# Nanobody replacements at the surface of a ClpP peptidase

The target is peptidase S14 ClpP from Hyphomicrobiales.

Target sequence: MEGWDLEHPARHSMTFHDDSVSHEQDRSAPSRDKLLFQPNISINGLIDDETVSFFLGRLETVRKDGQDMIMELNTSGGDADAARRVALEVRLFRRHSGRNAFCVGKTKVYSAGVTIFAAFPKQNRFLTEDAVLLVHERRMETNIALNGPMQSCIQVVREQLALLETSQRLEMEGFRELVEGSSLSADELYRQATQNCYIHAAEALTLGMIGGVLR

Starting nanobody, numbered sequentially along the chain: QVQLQESGGGLVQAGGSLRLSCTASGRTISELIMGWFRQAPGKEREFVATVYGDGGHADYADSVKGRFTISRDNAKNTVYLQMNSLKPEDTAVYYCAAVDIYDALPGGEYDYWGQGTQVTVSS

Backbone model:
Amino acid sequence: MEGWDLEHPARHSMTFHDDSVSHEQDRSAPSRDKLLFQPNISINGLIDDETVSFFLGRLETVRKDGQDMIMELNTSGGDADAARRVALEVRLFRRHSGRNAFCVGKTKVYSAGVTIFAAFPKQNRFLTEDAVLLVHERRMETNIALNGPMQSCIQVVREQLALLETSQRLEMEGFRELVEGSSLSADELYRQATQNCYIHAAEALTLGMIGGVLR
Amino acid sequence: QVQLQESGGGLVQAGGSLRLSCTASGRTISELIMGWFRQAPGKEREFVATVYGDGGHADYADSVKGRFTISRDNAKNTVYLQMNSLKPEDTAVYYCAAVDIYDALPGGEYDYWGQGTQVTVSS
């Protein structure tokens, strides 16, 4: 905290928890009402390049107004690279702005949406009571056309293998980010993800993946 | 409503161990986040440890990591704090606390508190 926040600290209440001496600036979470009703970035729907452009525009406003980032997120998923782009910007904001970033998943945070959600510190991640995280193994649907000299065909296969290996590595990095500091290991999450891993809000809290459930 | 009763406190020499227990009544602890806090004379109450649901996730204050272990037994509706390698600075009244899982937030308050049990660690 300490509390909870991963580097989280102590308070005069359940968290931490300042011991009469504040350590770092007290960055206790915003009130329940602020988290539920006053987001300054709303992502609702599929994640694609338009989502990235929209997010960057909102982020410019958040930078100018001096407020913490409070994102609400409701998504069935979408483009993994677009999600990674948004996640990068969240991490850059956290590192360089001197301000906090919070995310409230509402109703669904699926697939690529989990990549965005995991970019927030776990103590700053929240889910509404009805919300569900879905983590699933990445799927490839493609045809590899092998036409031409054997050396050329071998190179095509090697290029496809390299793509698959890179994608798998990025997926595992995302799983590690989501579960860091929780009671679920990345390997166990991957194993569950092969059969679609649905994690309901209360479960996410009890596994230590989020800072609270909102209702 | 939830009522919490601590037990297991006492006097122990530095380096020793104690196990605190907190039994809940009124609700099952599976619906609650349970924790331990302590208050030394002249100091503010401070967080010690929290345990979450069935997943076994627990958080600890830095001052007790590696020495204290929080655990739960849902069948007995009881939460435990195993305290090892005790130091004189661990001397305090230890309080069990609980909050509904849906009311818990970082920095928020626990709603239910026990009356406390004294732990004294002598040099």

All structures and binding effects described here are computed, not measured.

## The CDR3 and CDR2 contacts

The first mutant carries L105F in CDR3 of the binder, where the leucine rests against target R32 and F126. Predicted binding is essentially unchanged. The phenylalanine keeps both partners and, in a shifted pose, also reaches target A29, L35 and L214. There appears to be room for a ring, but the wider contact brings no evident benefit, and the starting design remains the parent.

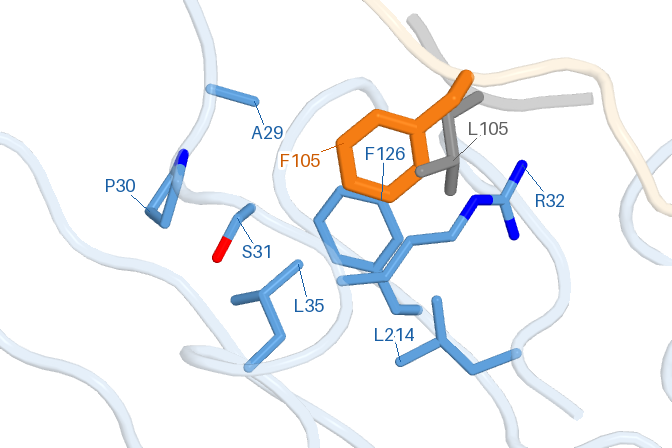
Binder L105F near target R32, L35, F126 and L214, with the old side chain in gray, the new one in orange and target residues in blue. Only one of the repeated predictions is pictured each time, with dashes for its possible hydrogen bonds; some don't hold up in repeat predictions, and the text doesn't count them.

Y52F removes the hydroxyl from a CDR2 tyrosine that lies against target L205 and T206. The replacement is predicted to be very harmful. The mutant cannot be placed reliably on the target, and Y52 is retained. The contacts do not explain so large a loss, since the tyrosine shows no hydrogen bond to the target.

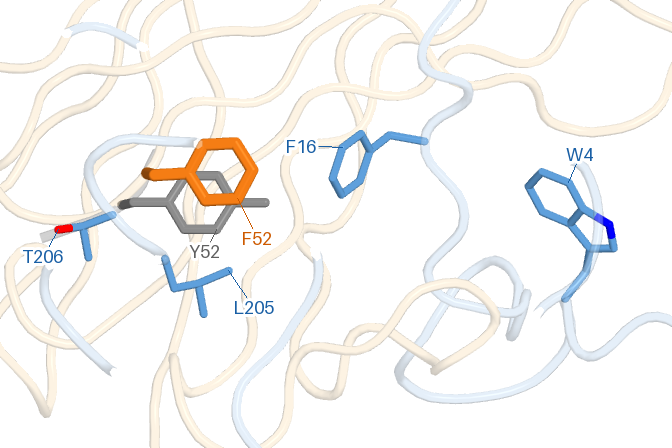
Binder Y52F with target W4, F16, L205 and T206.

The next mutant combines L105F, at the leucine touching target R32 and F126, with D111E, at a CDR3 aspartate that has no stable target partner. Together they are predicted to be harmless but no help, and neither is kept. F105 again adds target A29, L35 and L214 as the pose shifts, while E111 forms no lasting contact. Lengthening this acidic side chain seems to matter little.

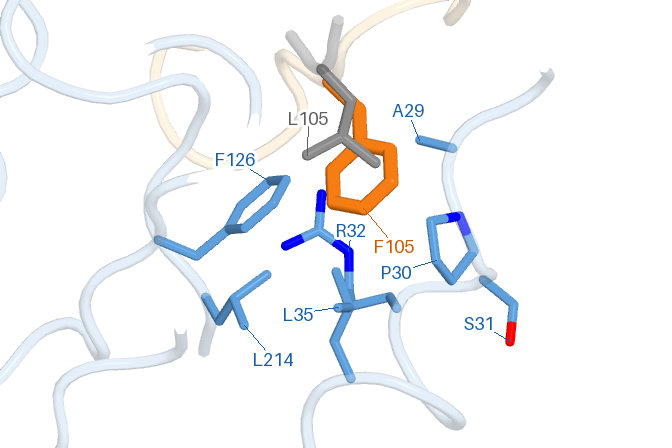
Binder L105F in the L105F/D111E mutant, with target A29, R32, L35, F126 and L214.

G107S adds a small polar side chain to a CDR3 glycine that only grazes target S13, M14 and T15. Predicted binding is weaker, so the glycine stays. No dependable bound arrangement emerges for the mutant. The loop may need a backbone shape that favors glycine, or may lack space for a side chain here.

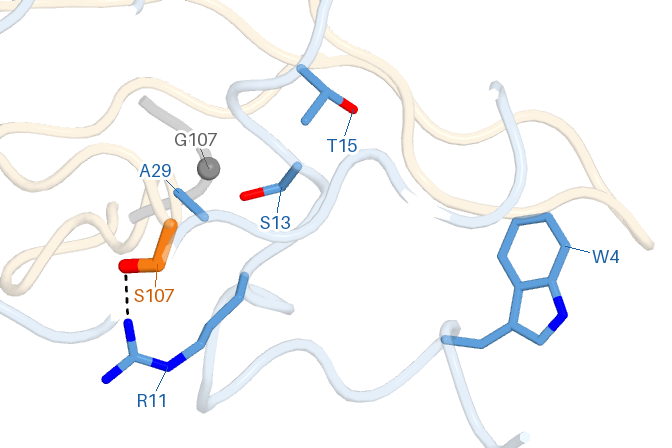
Binder G107S with target R11, S13 and T15.

A104Y enlarges a CDR3 alanine that makes marginal contact with target M14, R32, G211, G212 and V213. This replacement is predicted to improve binding, and the mutant becomes the parent. The nanobody repositions, and Y104 settles against target L205. Covering this hydrophobic helix residue with an aromatic ring is a plausible source of the gain, although the changed pose may also contribute.

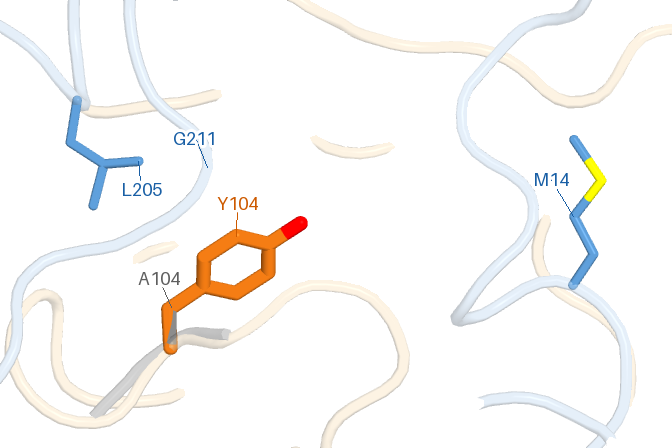
Binder A104Y with target M14, L205 and G211.

On the A104Y parent, L105W puts tryptophan in place of the leucine that meets target R32 and F126. By the model, this mutant is less likely to bind, and it is set aside. W105 keeps those partners and adds target S31, L35 and L214, but the pose moves and binder Y52 loses its contact with target L205. The bulky indole may fit only at a cost to packing elsewhere.

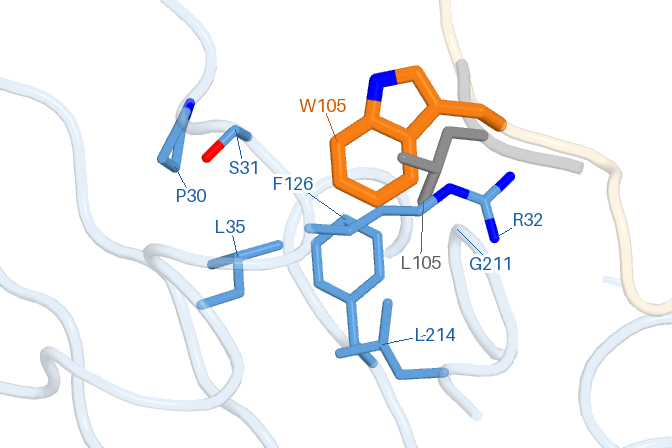
Binder L105W with target S31, R32, L35, F126 and L214.

L105Y exchanges the same leucine, still against target R32 and F126, for tyrosine. It is predicted to impair binding and is not carried forward. In the altered pose, the ring touches target A29, R32, L35, F126 and L214, and Y105 hydrogen bonds to the backbone of target P30. Binder I101 also gains target A202. These additions do not account for the loss, though burying a hydroxyl among largely nonpolar neighbors could cost more than the hydrogen bond returns.

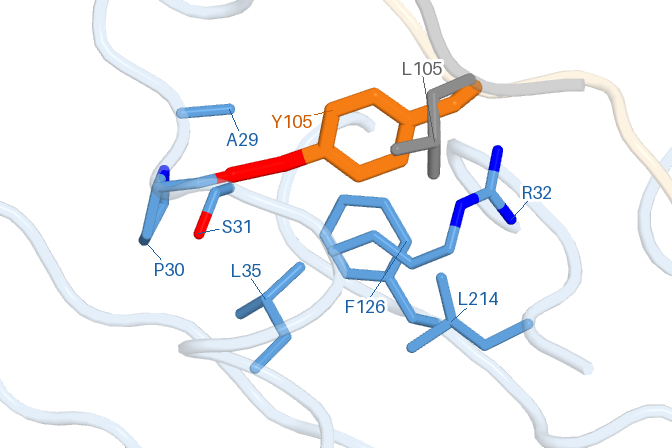
Binder L105Y with target P30, R32, L35, F126 and L214.

## The margins of the interface

G53K introduces a long, positively charged side chain at a CDR2 glycine that brushes target T206. The replacement is predicted to be harmful, and the parent stands. The lysine makes only the same glancing contact, while a change of pose brings binder H57 against target S182. Lysine may sacrifice the backbone freedom of glycine without finding a partner for its charge.

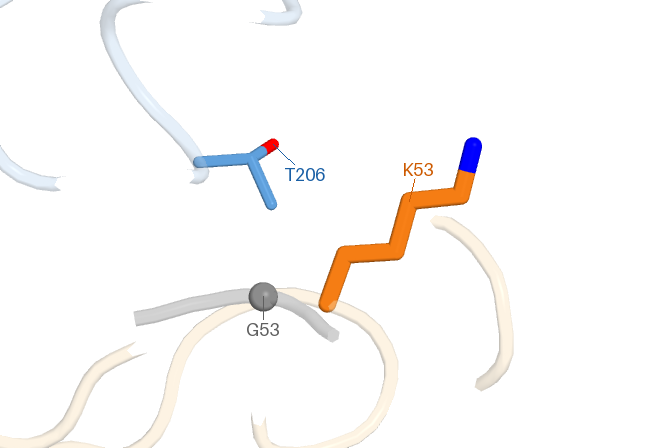
Binder G53K beside target T206.

E109S removes a negative charge from a CDR3 position with no persistent target contact. Predicted binding is about the same, and the replacement is not adopted. The serine lightly touches target T15, and as the binder moves, its H57 gains target S182 and its P106 gains target Q123. The glutamate probably contributes little to the interface.

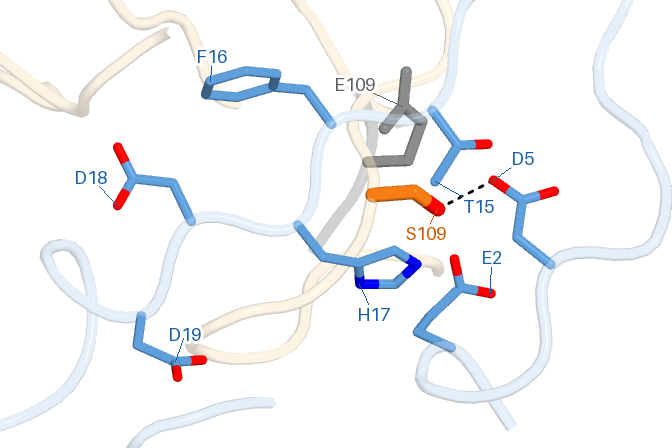
Binder E109S with target T15, F16, H17 and D18.

## The target's strands and the surface around L205

Y102E places an acidic residue at a CDR3 tyrosine that, in this parent, lies across target E129, A202, V213 and R215. Predicted binding is much weaker, and the tyrosine is retained. E102 forms a salt bridge with target R215 but also presses against the like-charged target E129. In the rearranged complex, binder D100 pairs with R215 too, and binder I33 and I101 gain target L205 and A202, respectively, while binder H57 loses its hydrogen bond to target K122. Charge repulsion and the loss of broad aromatic packing likely outweigh the new salt bridges.

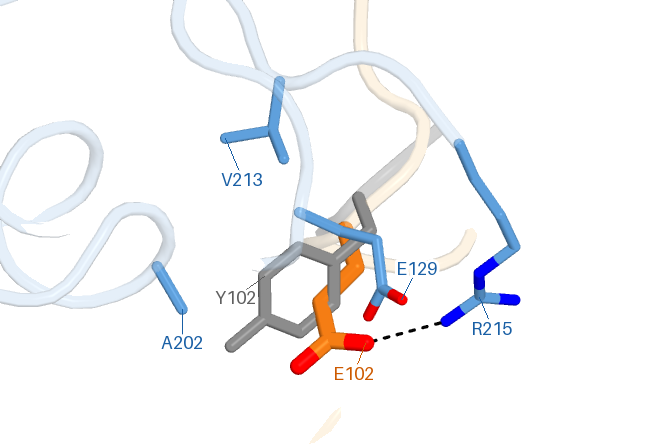
Binder Y102E with target E129, A202, V213 and R215, the parent binder superimposed on the mutant's pose.

H57I replaces a CDR2 histidine that hydrogen bonds to target K122 and sits against target L207 and G208. The model makes this mutant less likely to bind, so H57 stays. With the binder displaced, the isoleucine touches target S182 and S183 instead, and binder Y52 parts from target L205. An aliphatic side chain cannot supply the hydrogen bond, which may help hold CDR2 in place.

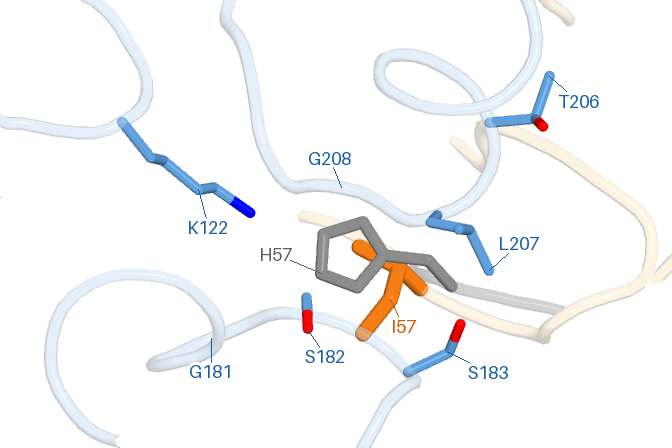
Binder H57I with target K122, S182, S183, L207 and G208.

P106V alters the CDR3 proline that rests on target F126 and G211. It is predicted to impair binding severely and is discarded. The model finds no convincing complex, so the valine's contacts cannot be assigned. Because valine is also small and nonpolar, the result suggests that the shape of the proline ring, or its restraint of the backbone, is what matters.

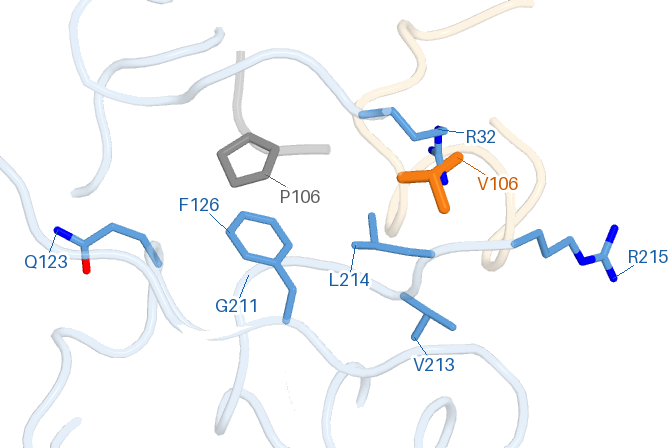
Binder P106V overlaid on the parent's pose, with target Q123, F126 and G211.

A double mutant carries Y102P and P106L. In the parent, the tyrosine contacts target E129, A202, V213 and R215, and the proline contacts target F126 and G211. The pair is predicted to be highly harmful, and neither is kept. The bound position is uncertain, and the two effects cannot be separated. Removing an aromatic contact while relocating a proline probably disturbs both the packing and the shape of CDR3.

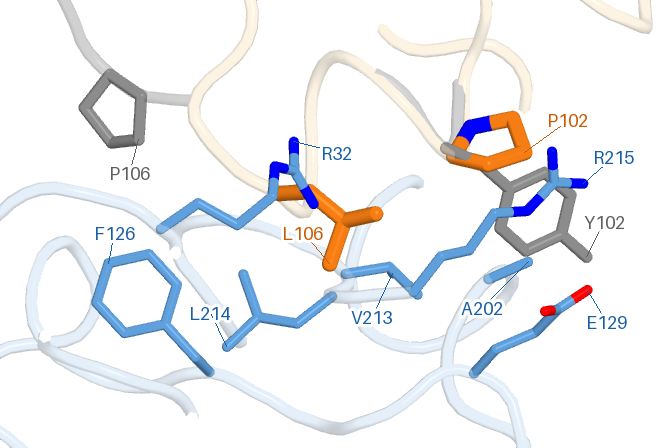
Binder Y102P and P106L overlaid on the parent's pose, with target F126, E129, A202, V213 and R215.

Y52F is now made on the A104Y parent, whose Y52 also touches target L205 and T206. Here it is predicted to be helpful, and the A104Y/Y52F design becomes the parent. The pose shifts, but F52 keeps the same partners, so its contacts do not explain the reversal from the large loss on the starting design. The two backgrounds differ only at binder position 104. Y104, which also meets target L205, may seat the binder so that a ring without a hydroxyl fits better at position 52.

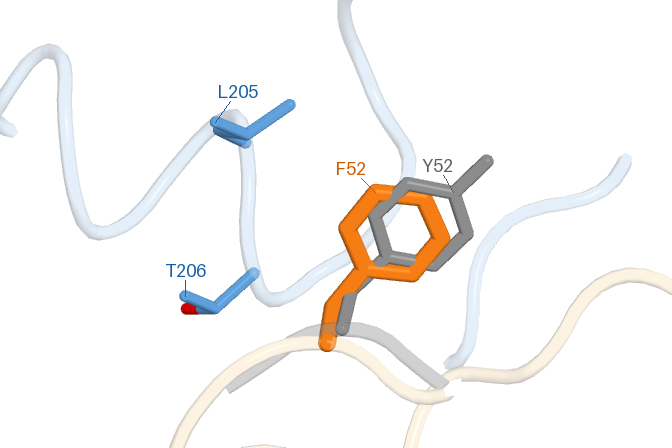
Binder Y52F in the A104Y background, with target L205 and T206.

A58T and L105F are then introduced together. Binder A58, in CDR2, has no consistent target contact, while L105 lies against target R32 and F126. Predicted binding is stronger, and both are carried forward. T58 still lacks a stable partner, whereas F105 extends its contacts to target S31, L35 and L214. In the adjusted pose, binder I33 meets target L205, and the backbone of binder G55 hydrogen bonds to target S183 and T206. Fuller hydrophobic packing and a better-seated CDR2 may both contribute. Neither replacement can be credited alone, since neither is tested singly on this parent and L105F makes little difference on the starting design.

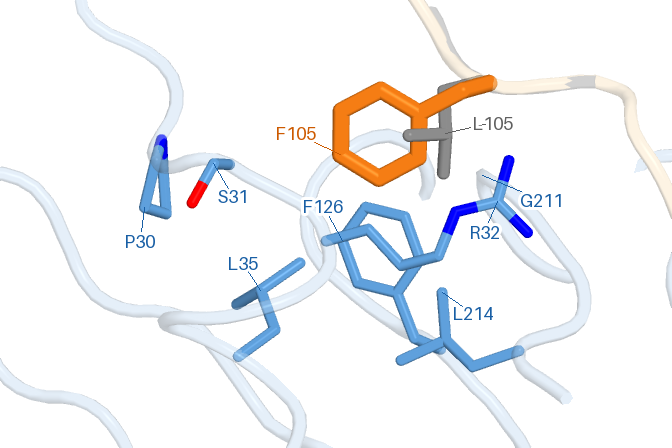
Binder L105F in the A58T/L105F mutant, with target S31, R32, L35, F126 and L214.

## The interface as a whole

The best design carries Y52F, A58T, A104Y and L105F. Its predicted binding is far stronger than that of the starting nanobody, and its interface is modelled with confidence.

Best design: QVQLQESGGGLVQAGGSLRLSCTASGRTISELIMGWFRQAPGKEREFVATVFGDGGHTDYADSVKGRFTISRDNAKNTVYLQMNSLKPEDTAVYYCAAVDIYDYFPGGEYDYWGQGTQVTVSS

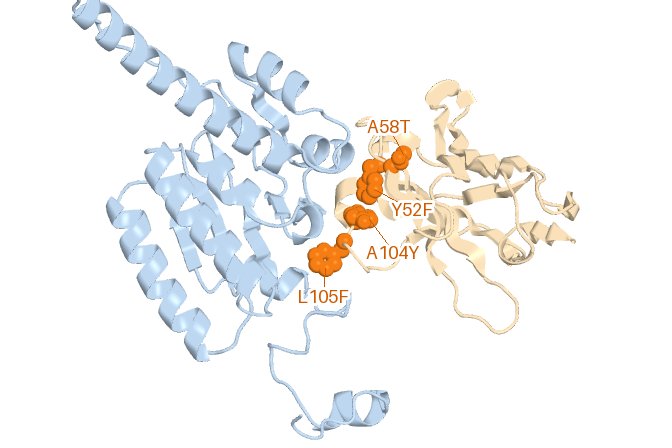
The whole complex, with the target in pale blue, the binder in pale orange and side chains that differ from the starting design as orange spheres.

The predictions favor a binder that covers target L205 and T206 with aromatic and aliphatic side chains, here binder I33, F52, I101 and Y104. Alongside this patch they favor polar contacts from CDR2, with binder H57 hydrogen bonding to target K122, the G55 backbone to target S183 and T206, and the H57 backbone to that of T206.

In CDR3, the preferred residues are tyrosine at 102, spanning target E129, A202, V213 and R215, and proline at 106, against target F126 and G211. In the best design, binder D103 adds a salt bridge to target R215 and a backbone hydrogen bond to target R32. Binder position 105, facing target R32 and F126, suits leucine or phenylalanine.

The predictions disfavor tryptophan or tyrosine at binder position 105, glutamate at 102, isoleucine at 57, loss of P106, and the replacements tried at G53 and G107. The changes tried at 109 and 111 make little difference. Additional contacts do not by themselves mean stronger predicted binding, and context matters: phenylalanine at 52 is favored only with Y104 in place.